User: The target is an acyl-CoA thioesterase from Chitinophagaceae.

Target sequence: MRPSVFPRGFFYSLFKTNRLQTTAKQNMMKLINKKICMTKDIGIHGNVFGGILMSWIDEAAAAYATEFCCTPNMVTLRVGEMLFKKPLKVGNHVRVYGEVGHLGNTSITLNIEARKYNVYSGEDTVVCTTSITFVRIDDDGNPTPIGESVRKRYLEQSTETSFTD

Starting binder: SVEELIAEIRRRFRGKADFTAEPSDGRIRLEFKFPGGREIIVTVPASDPELIRSVADYILRFYRRR

A model of the two together, with the target as the first chain:
């Protein structure tokens, strides 16, 4: 007899639990932009130009960061490793997802995923990941602290999911 | 070749940013460090020169000015 650490009913229950956890993790990131790959976005081999995808990510992340921080006065300090995983083709739907990964004194770091969306199945495939750090600046271009109300809101959300920040 | 493309990118960024390229596992990690501390890191398949060039073109046009 091949002993199993998990009884038959346990294996079924674990499988269902994993599906629920996967759904919950997908809902943690917010949809922050949608695009459709057009013929003007295509290179010689029929793939979307990487620079076009970068621009979509950069614009979506900037919009999200400025809204979250309640200020238009932010600049990009760092684009963390932007990992291009899969190509995009004309007609592909692209969805950009984001979440706040860290809120510093003068900065915000967003975790970003660009996903190819299948309109028939509703399933996503991650095609690009990155993190982007924005810094709030004053009128002289110097870093300035993120507003207290924003930090308070972030800490309240972090207390529900994490004690770090 | 990828080597020729990397050399071209290095020339285009000379005097504008510190550029490094590090291959690993069929991919290449490109790092751009601009004056003032701005940093851009992109990892692409080494087998896709069109993607490498497109990303470098975008970075030169838009992140240098921001």
């Amino acid at each position: 007899m091949r002993p199993s650490v998990f009884p038959r009913g346990f294996f079924y229950s674990l499988f269902k639990t994993n599906r629920l956890q996967t759904t919950a993790k997908q809902n943690m990131m917010k949809l922050i932009n949608k695009k459709i790959c057009m013929t003007k976005d295509i290179g010689i081999h029929g793939n979307v130009f990487g620079g076009i995808l970068m621009s979509w990510i950069d614009e979506a992340a900037a919009a999200y960061a400025t809204e979250f921080c309640c200020t238009p006065n932010m600049v990009t300090l760092r684009v963390g490793e932007m990992l291009f995983k899969k190509p995009l083709k004309v007609g592909n739907h692209v969805r950009v997802y984001g979440e706040v990964g860290h809120l510093g004194n003068t900065s915000i770091t967003l975790n970003i995923e660009a996903r190819k969306y299948n309109v028939y199945s509703g399933e996503d495939t991650v095609v690009c990941t990155t993190s982007i750090t924005f810094v709030r600046i004053d009128d002289d271009g110097n870093p300035t602290p993120i507003g207290e109300s924003v930090r308070k809101r972030y800490l309240e959300q972090s207390t529900e999911t994490s004690f770090t920040d | 070749s990828v080597e020729e493309l990397i050399a071209e990118i290095r020339r285009r960024f000379r005097g504008k940013a510190d550029f490094t390229a590090e291959p690993s596992d069929g991919r290449i990690r490109l790092e751009f460090k601009f004056p003032g501390g701005r940093e851009i890191i992109v990892t692409v398949p080494a087998s896709d020169p069109e993607l490498i060039r497109s990303v470098a073109d975008y970075i030169l046009r838009f992140y240098r000015r921001r």

Reply: All structures and outcomes here are computed predictions, untested by experiment.

User: What does I41→S + I59→L + R66→H in the binder do to the interaction?

Reply: It is predicted to loosen it greatly, so the starting design remains the incumbent. S41 keeps its backbone pairing with target V79 and M82 but loses the isoleucine's contact with E81. H66 gives up the arginine's salt bridge to target D58 and hydrogen bond to T76, while L59 still meets target M54. Either loss could matter.

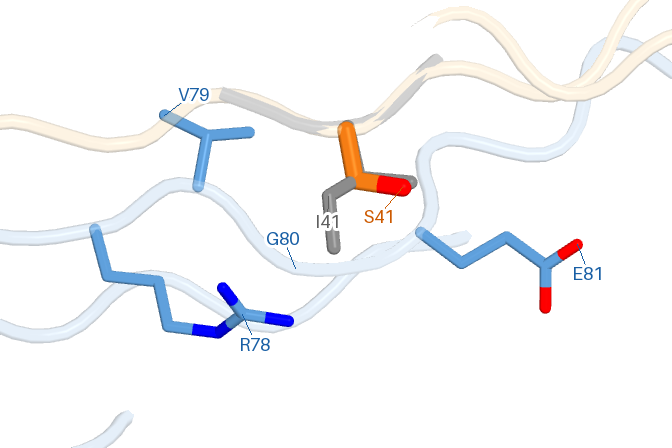
I41→S beside target R78, V79, G80 and E81, with the old side chain gray, the new one orange and target residues blue. Throughout, dashed lines are the polar contacts of just the one model drawn; some don't hold up in repeat predictions, and the text doesn't count them.

User: Does E39→D + V42→A hold the target more tightly?

Reply: Seemingly not; the modelled grip loosens sharply. D39 retains both the strand pairing and the salt bridge to target R78. A42, however, hardly reaches target M82 and F84, which valine rests against, making lost hydrophobic contact the likelier cause.

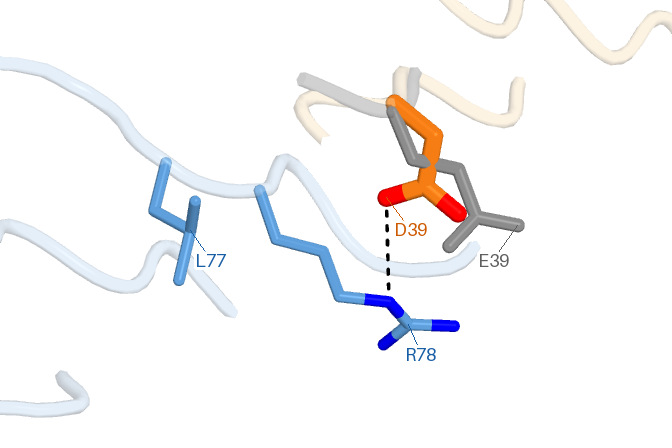
E39→D with target L77 and R78.

User: What is the binding consequence of E39→Y + V42→F + L51→P?

Reply: Decline, and a steep one in the prediction. Y39 hydrogen-bonds to target R78 but cannot form a salt bridge, and F42 contacts target M82 without F84. P51 still meets target F84, though proline may distort the binder's second helix, where Y58 loses touch with target G51.

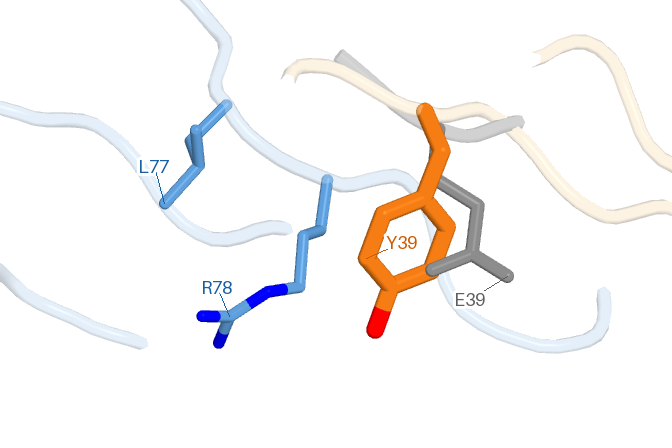
E39→Y beside target L77 and R78.

User: Is binding enhanced by R38→W + V42→G + E50→M?

Reply: No, predicted binding is greatly diminished. The binder cannot be placed reliably, so its new contacts are unknown. Glycine removes the side chain that meets target M82 and F84 and generally destabilizes strands, while tryptophan replaces an arginine bonded to target T76's backbone. Both are plausible liabilities.

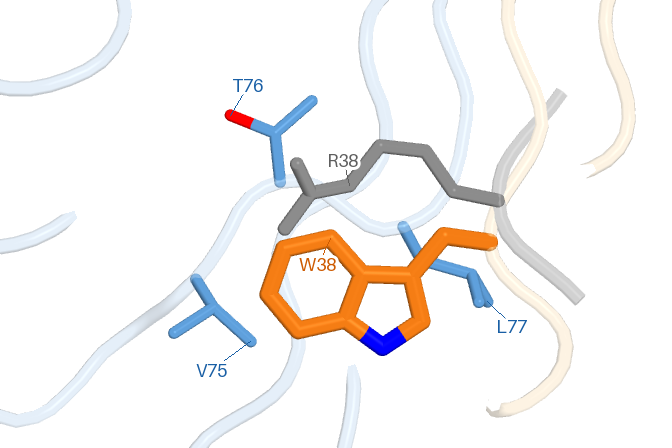
R38→W near target V75, T76 and L77.

User: Suppose someone swaps in R38→H + V55→R. Is that an upgrade?

Reply: No, a major predicted downgrade, with no trustworthy binding geometry. In the incumbent, V55 nestles against target G50, M54 and F84. A long, charged arginine probably suits that nonpolar patch poorly, though replacing binder R38 may contribute.

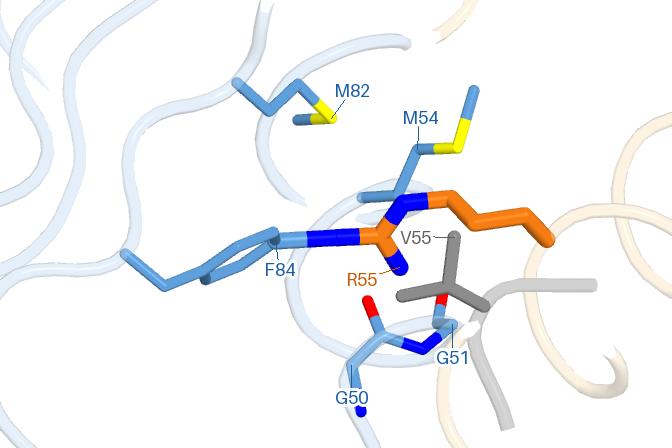
V55→R among target G50, G51, M54, M82 and F84.

User: Is binding preserved, improved or reduced following S54→D?

Reply: Improved, by prediction, and this candidate becomes the incumbent. Serine in the second helix hydrogen-bonds to the backbone of target G50 and G51. Aspartate keeps the G50 bond and adds contact with target F49, while binder R27 gains target L83. Those glycines begin a target helix, where exposed backbone amides often welcome a negative charge, which may explain the gain.

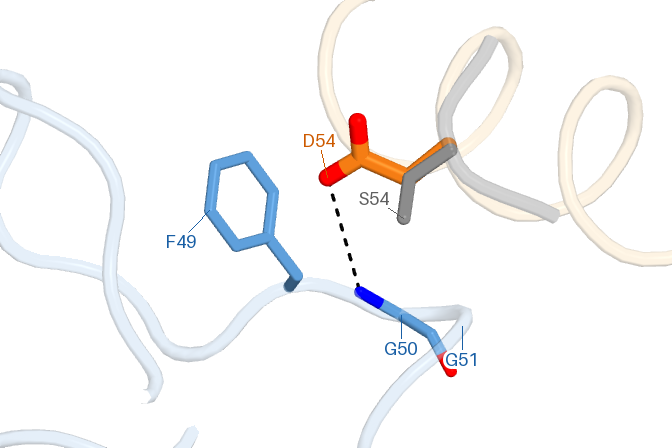
S54→D with target F49, G50 and G51.

User: What does R27→Y + E50→S do to the interaction?

Reply: Nothing notable; the computed interaction holds, and the incumbent stays. Y27 lies against target L83 as arginine does, suggesting that this contact needs no charge. S50 only grazes target H45, which glutamate contacts more fully, while binder D54 settles against target G50.

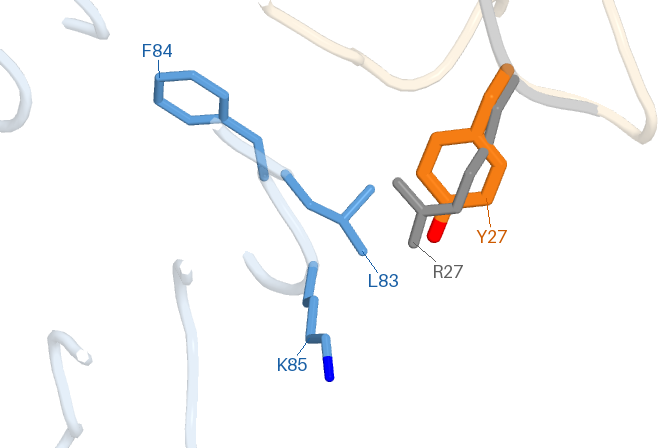
R27→Y beside target L83, F84 and K85.

User: Does R27→L + Y63→K grip more tightly?

Reply: Seemingly not; the predicted grip is far looser. L27 loses target L83, and K63 retains neither the tyrosine's hydrogen bond to target D58 nor its contact with T76. An opposite charge nearby does not guarantee a salt bridge. Binder R29 also loses its bridge to target E81, and D54 its bond to target G50.

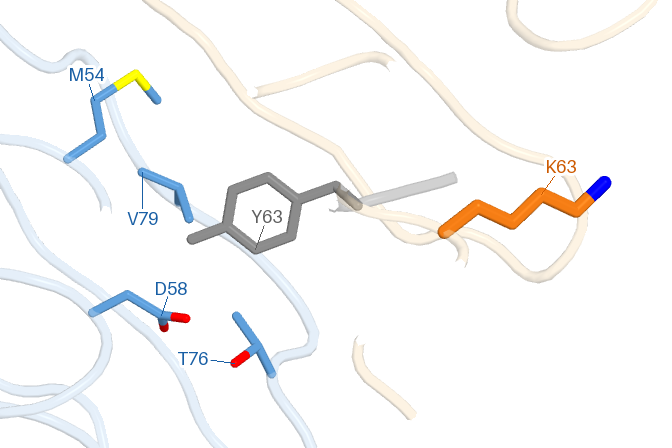
Y63→K near target M54, D58, T76 and V79.

User: Describe the binding consequence of I40→V + T43→V + Y58→W.

Reply: Improvement, as modelled, and all three carry forward. V40 still meets target V79. V43 sheds threonine's hydrogen bond to target E81 but keeps its packing and backbone pairing. The larger W58 ring still covers target G51 and M54, now also touching D58 and hydrogen-bonding to S55.

Nearby, binder R38 trades its bond to target T76 for contact with L77, binder F62 reaches T76, and binder R65 bridges to target D58. Binder I59 loses its packing with target M54, and Y63 its bond to target D58. Tryptophan is an appealing explanation, but no candidate isolates it.

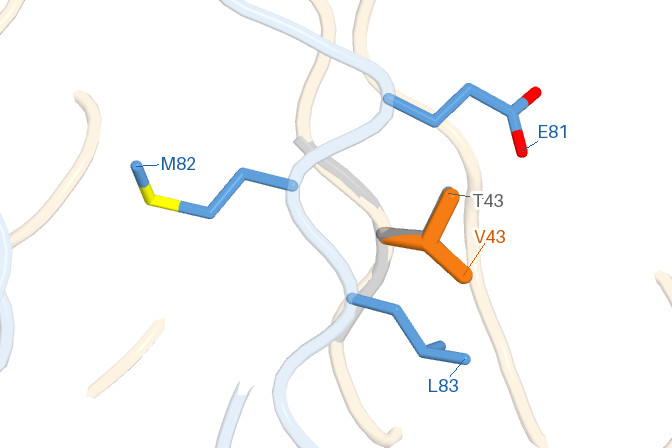
T43→V with target E81, M82 and L83.

User: Does R38→H + E50→L + F62→L enhance binding?

Reply: No, expected binding is much diminished. L50 keeps target H45, but H38 exchanges target L77 for F6 and a bond to T76's backbone, and L62 leaves target T76 for F10 and F11. These new contacts apparently cannot offset the losses, which include binder D54's bond to target G50 and R65's bridge to target D58.

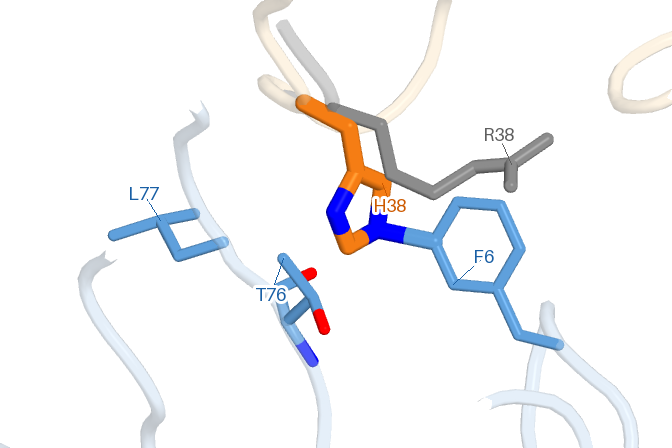
R38→H near target F6, T76 and L77, with the old binder laid onto the new pose.

User: Would swapping in E39→P + V43→A + E50→A be an upgrade?

Reply: No, a severe predicted downgrade, leaving no dependable pose to inspect. Binder E39 normally pairs its backbone with target L77 and V79 and bridges to R78. Proline lacks both the amide hydrogen and the charge, so it plausibly disrupts this arrangement. The alanines also shorten side chains that meet target E81, L83 and H45.

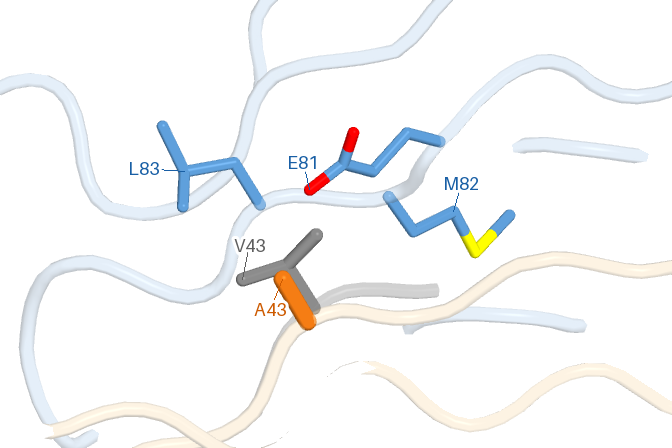
V43→A beside target E81, M82 and L83.

User: After V42→L + D54→H + R65→Y, is binding preserved, improved or reduced?

Reply: Reduced, heavily so in the prediction. L42 contacts target M54 and M82 instead of F84. H54 gives up aspartate's hold on target F49 and G50, merely brushing V48 and G51, and Y65 loses the salt bridge to target D58. With several sites disturbed together, the blame cannot be divided.

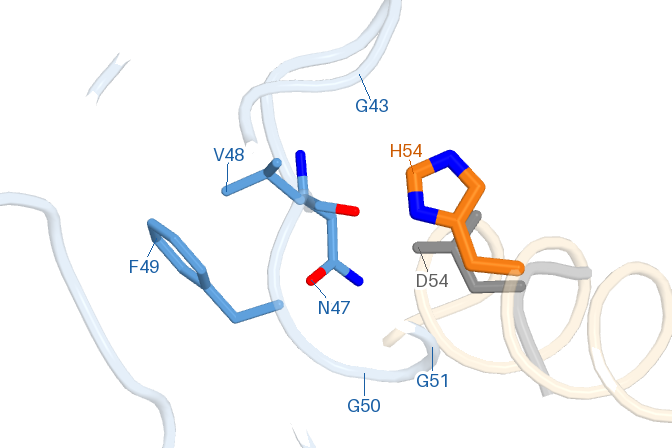
D54→H among target G43, N47, V48, F49, G50 and G51.

User: Say what E50→A + V55→R does to the interaction.

Reply: It loosens the modelled interaction greatly. A50 scarcely reaches target H45, and R55 touches target G50 and F84 but loses M54. Target F84 also loses its backbone bond with binder V43 and its contact with binder L51. Both candidates carrying R55 fare badly, suggesting that arginine crowds this patch, although neither tests it alone.

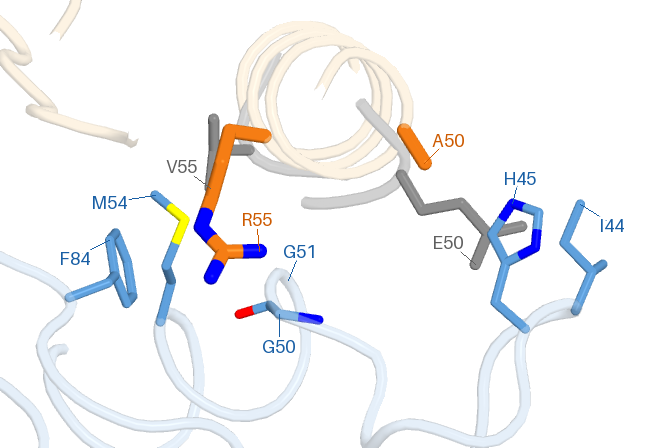
V55→R + E50→A with target I44, H45, G50, G51, M54 and F84.

User: Does L30→M + I59→T hold on more tightly?

Reply: Seemingly yes; predicted binding improves, making this the incumbent. Binder position 30, in the second strand, has no lasting target contact before or after, and T59 drops isoleucine's faint touch on target M54. Binder V42 gains target M82 while V55 loses target F84. These contacts do not explain the improvement.

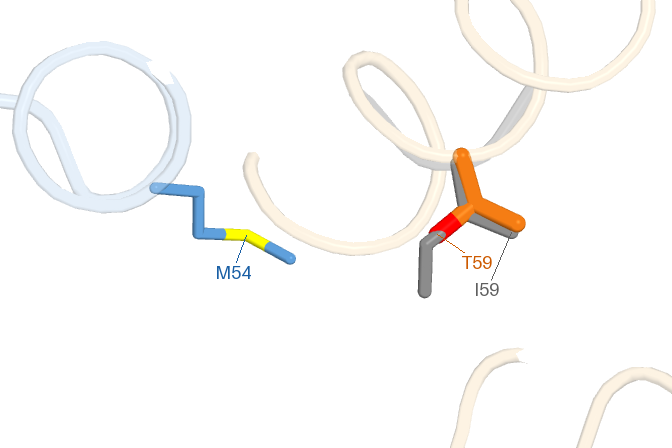
I59→T near target M54.

User: What verdict describes the effect of I41→T on binding?

Reply: Decline, according to the prediction. T41 retains the backbone pairing and the contact with target E81, yet the pose shifts. Binder W58 loses its bond to target S55 and contact with D58, and binder R38 moves from target L77 to T76. New contacts at target G50 and G51 apparently do not compensate. Isoleucine's bulk may help set the binder's orientation.

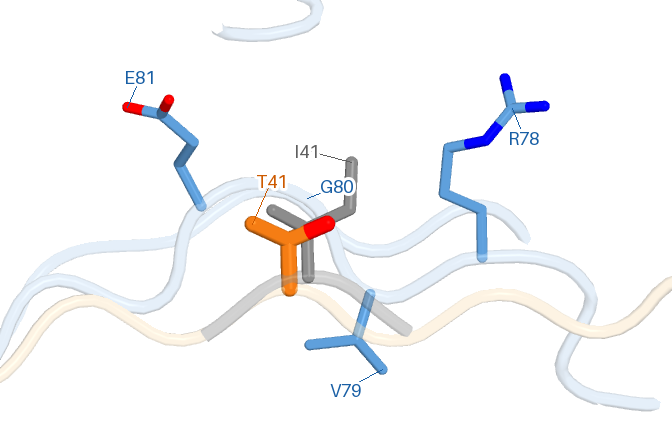
I41→T beside target R78, V79, G80 and E81.

User: Is binding enhanced by G36→L?

Reply: No, computed binding is essentially unaltered, so glycine stays. Either residue in this binder loop only skims target L77, and binder R38 loses its contact with L77 at no evident cost.

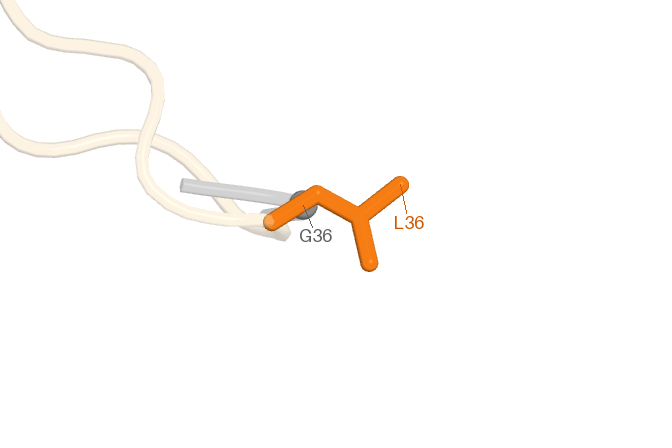
G36→L, with no target residue close enough to draw.

User: Suppose R38→Y + R61→N goes in. Is that an upgrade?

Reply: No, a predicted downgrade. Y38 rests against target L77 as arginine does, and binder position 61 has no persistent target contact either way. The losses lie elsewhere: binder V42 leaves target M82 and R65 loses its bridge to target D58, although V55 regains target F84.

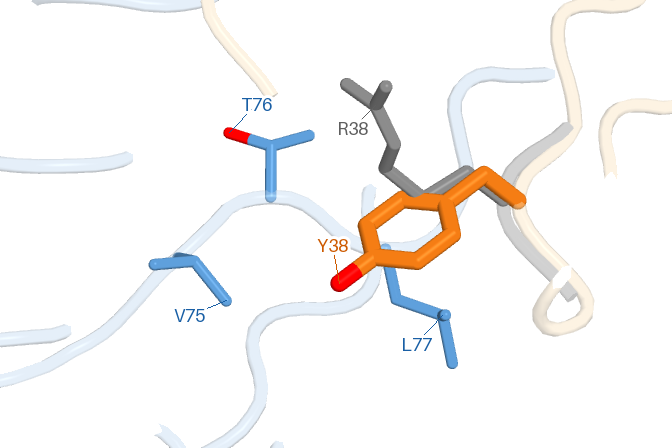
R38→Y near target V75, T76 and L77.

User: Is binding preserved, improved or reduced with R61→N alone?

Reply: Preserved in the prediction, and the incumbent stands. Neither side chain engages the target steadily. This points to R38→Y, alone or in combination, as the source of the previous decline.

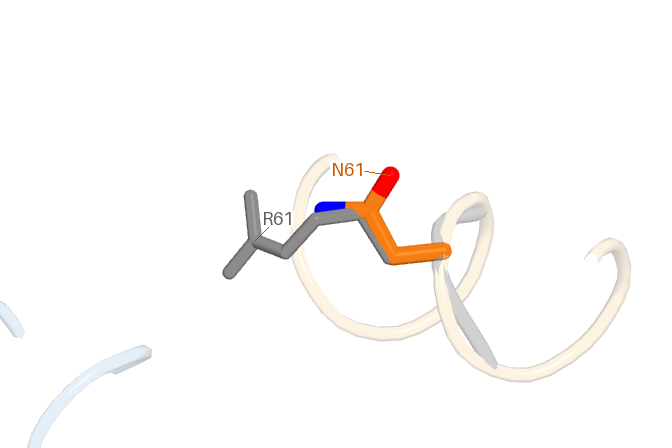
R61→N, with the old binder laid onto the new pose and no target residue close enough to draw.

User: What does I41→S by itself do to the interaction?

Reply: It is predicted to loosen it, so isoleucine stays. S41 keeps the backbone pairing but touches target G80 instead of E81. As with threonine, binder W58 loses its hold on target S55 and D58, and binder R38 leaves target L77. Both smaller, polar replacements disturb the same contacts elsewhere, supporting the idea that isoleucine helps seat the binder.

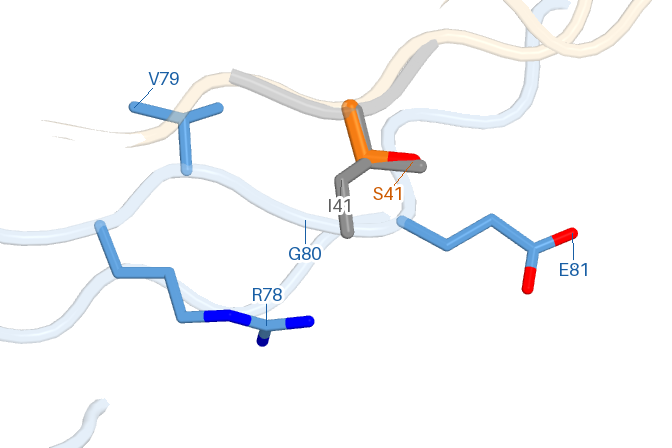
I41→S with target R78, V79, G80 and E81.

User: Which design is best overall?

Reply: The incumbent carrying L30→M + I40→V + T43→V + S54→D + Y58→W + I59→T. It is predicted to bind far better than the start, with a confidently modelled interface.

Final sequence: SVEELIAEIRRRFRGKADFTAEPSDGRIRMEFKFPGGREVIVVVPASDPELIRDVADWTLRFYRRR

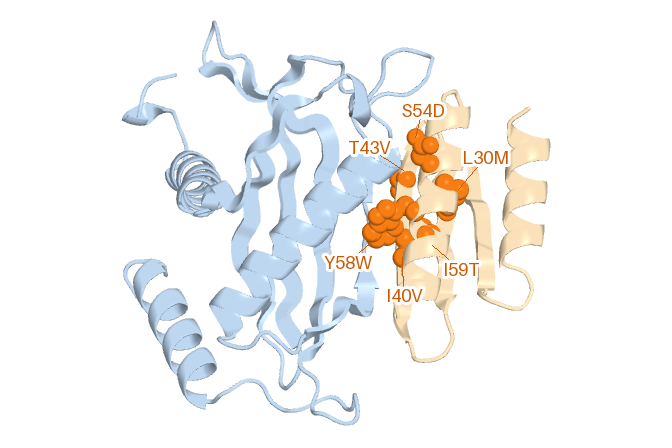
The whole final complex, with the target pale blue, the binder pale orange and side chains that differ from the start as orange spheres.

User: What does this target want from a binder?

Reply: The predictions favor a strand paired with the target's edge from L77 to F84, through the backbones of binder positions 39, 41 and 43. Along that binder strand, the best design has an acidic residue at 39 for target R78, isoleucine at 41, and valines at 40 and 42 to 44, with V42 fitting against target M82 and F84.

On the neighboring binder helix, they favor aspartate at 54 beside target F49 and G50, the only gain traced to a single substitution. Nonpolar L51 and V55 cover target F84 and M54. Binder W58 spans target G51, M54, S55 and D58, supported by binder F62 against target T76 and binder R65 bridging to D58, though the evidence for these comes from combined substitutions.

Binder positions 36 and 61 tolerate the replacements tried. The predictions argue against small polar residues at 41 and, less directly, against proline at 39 or 51, shrinking or enlarging V42, arginine at 55, and giving up the contacts with target D58.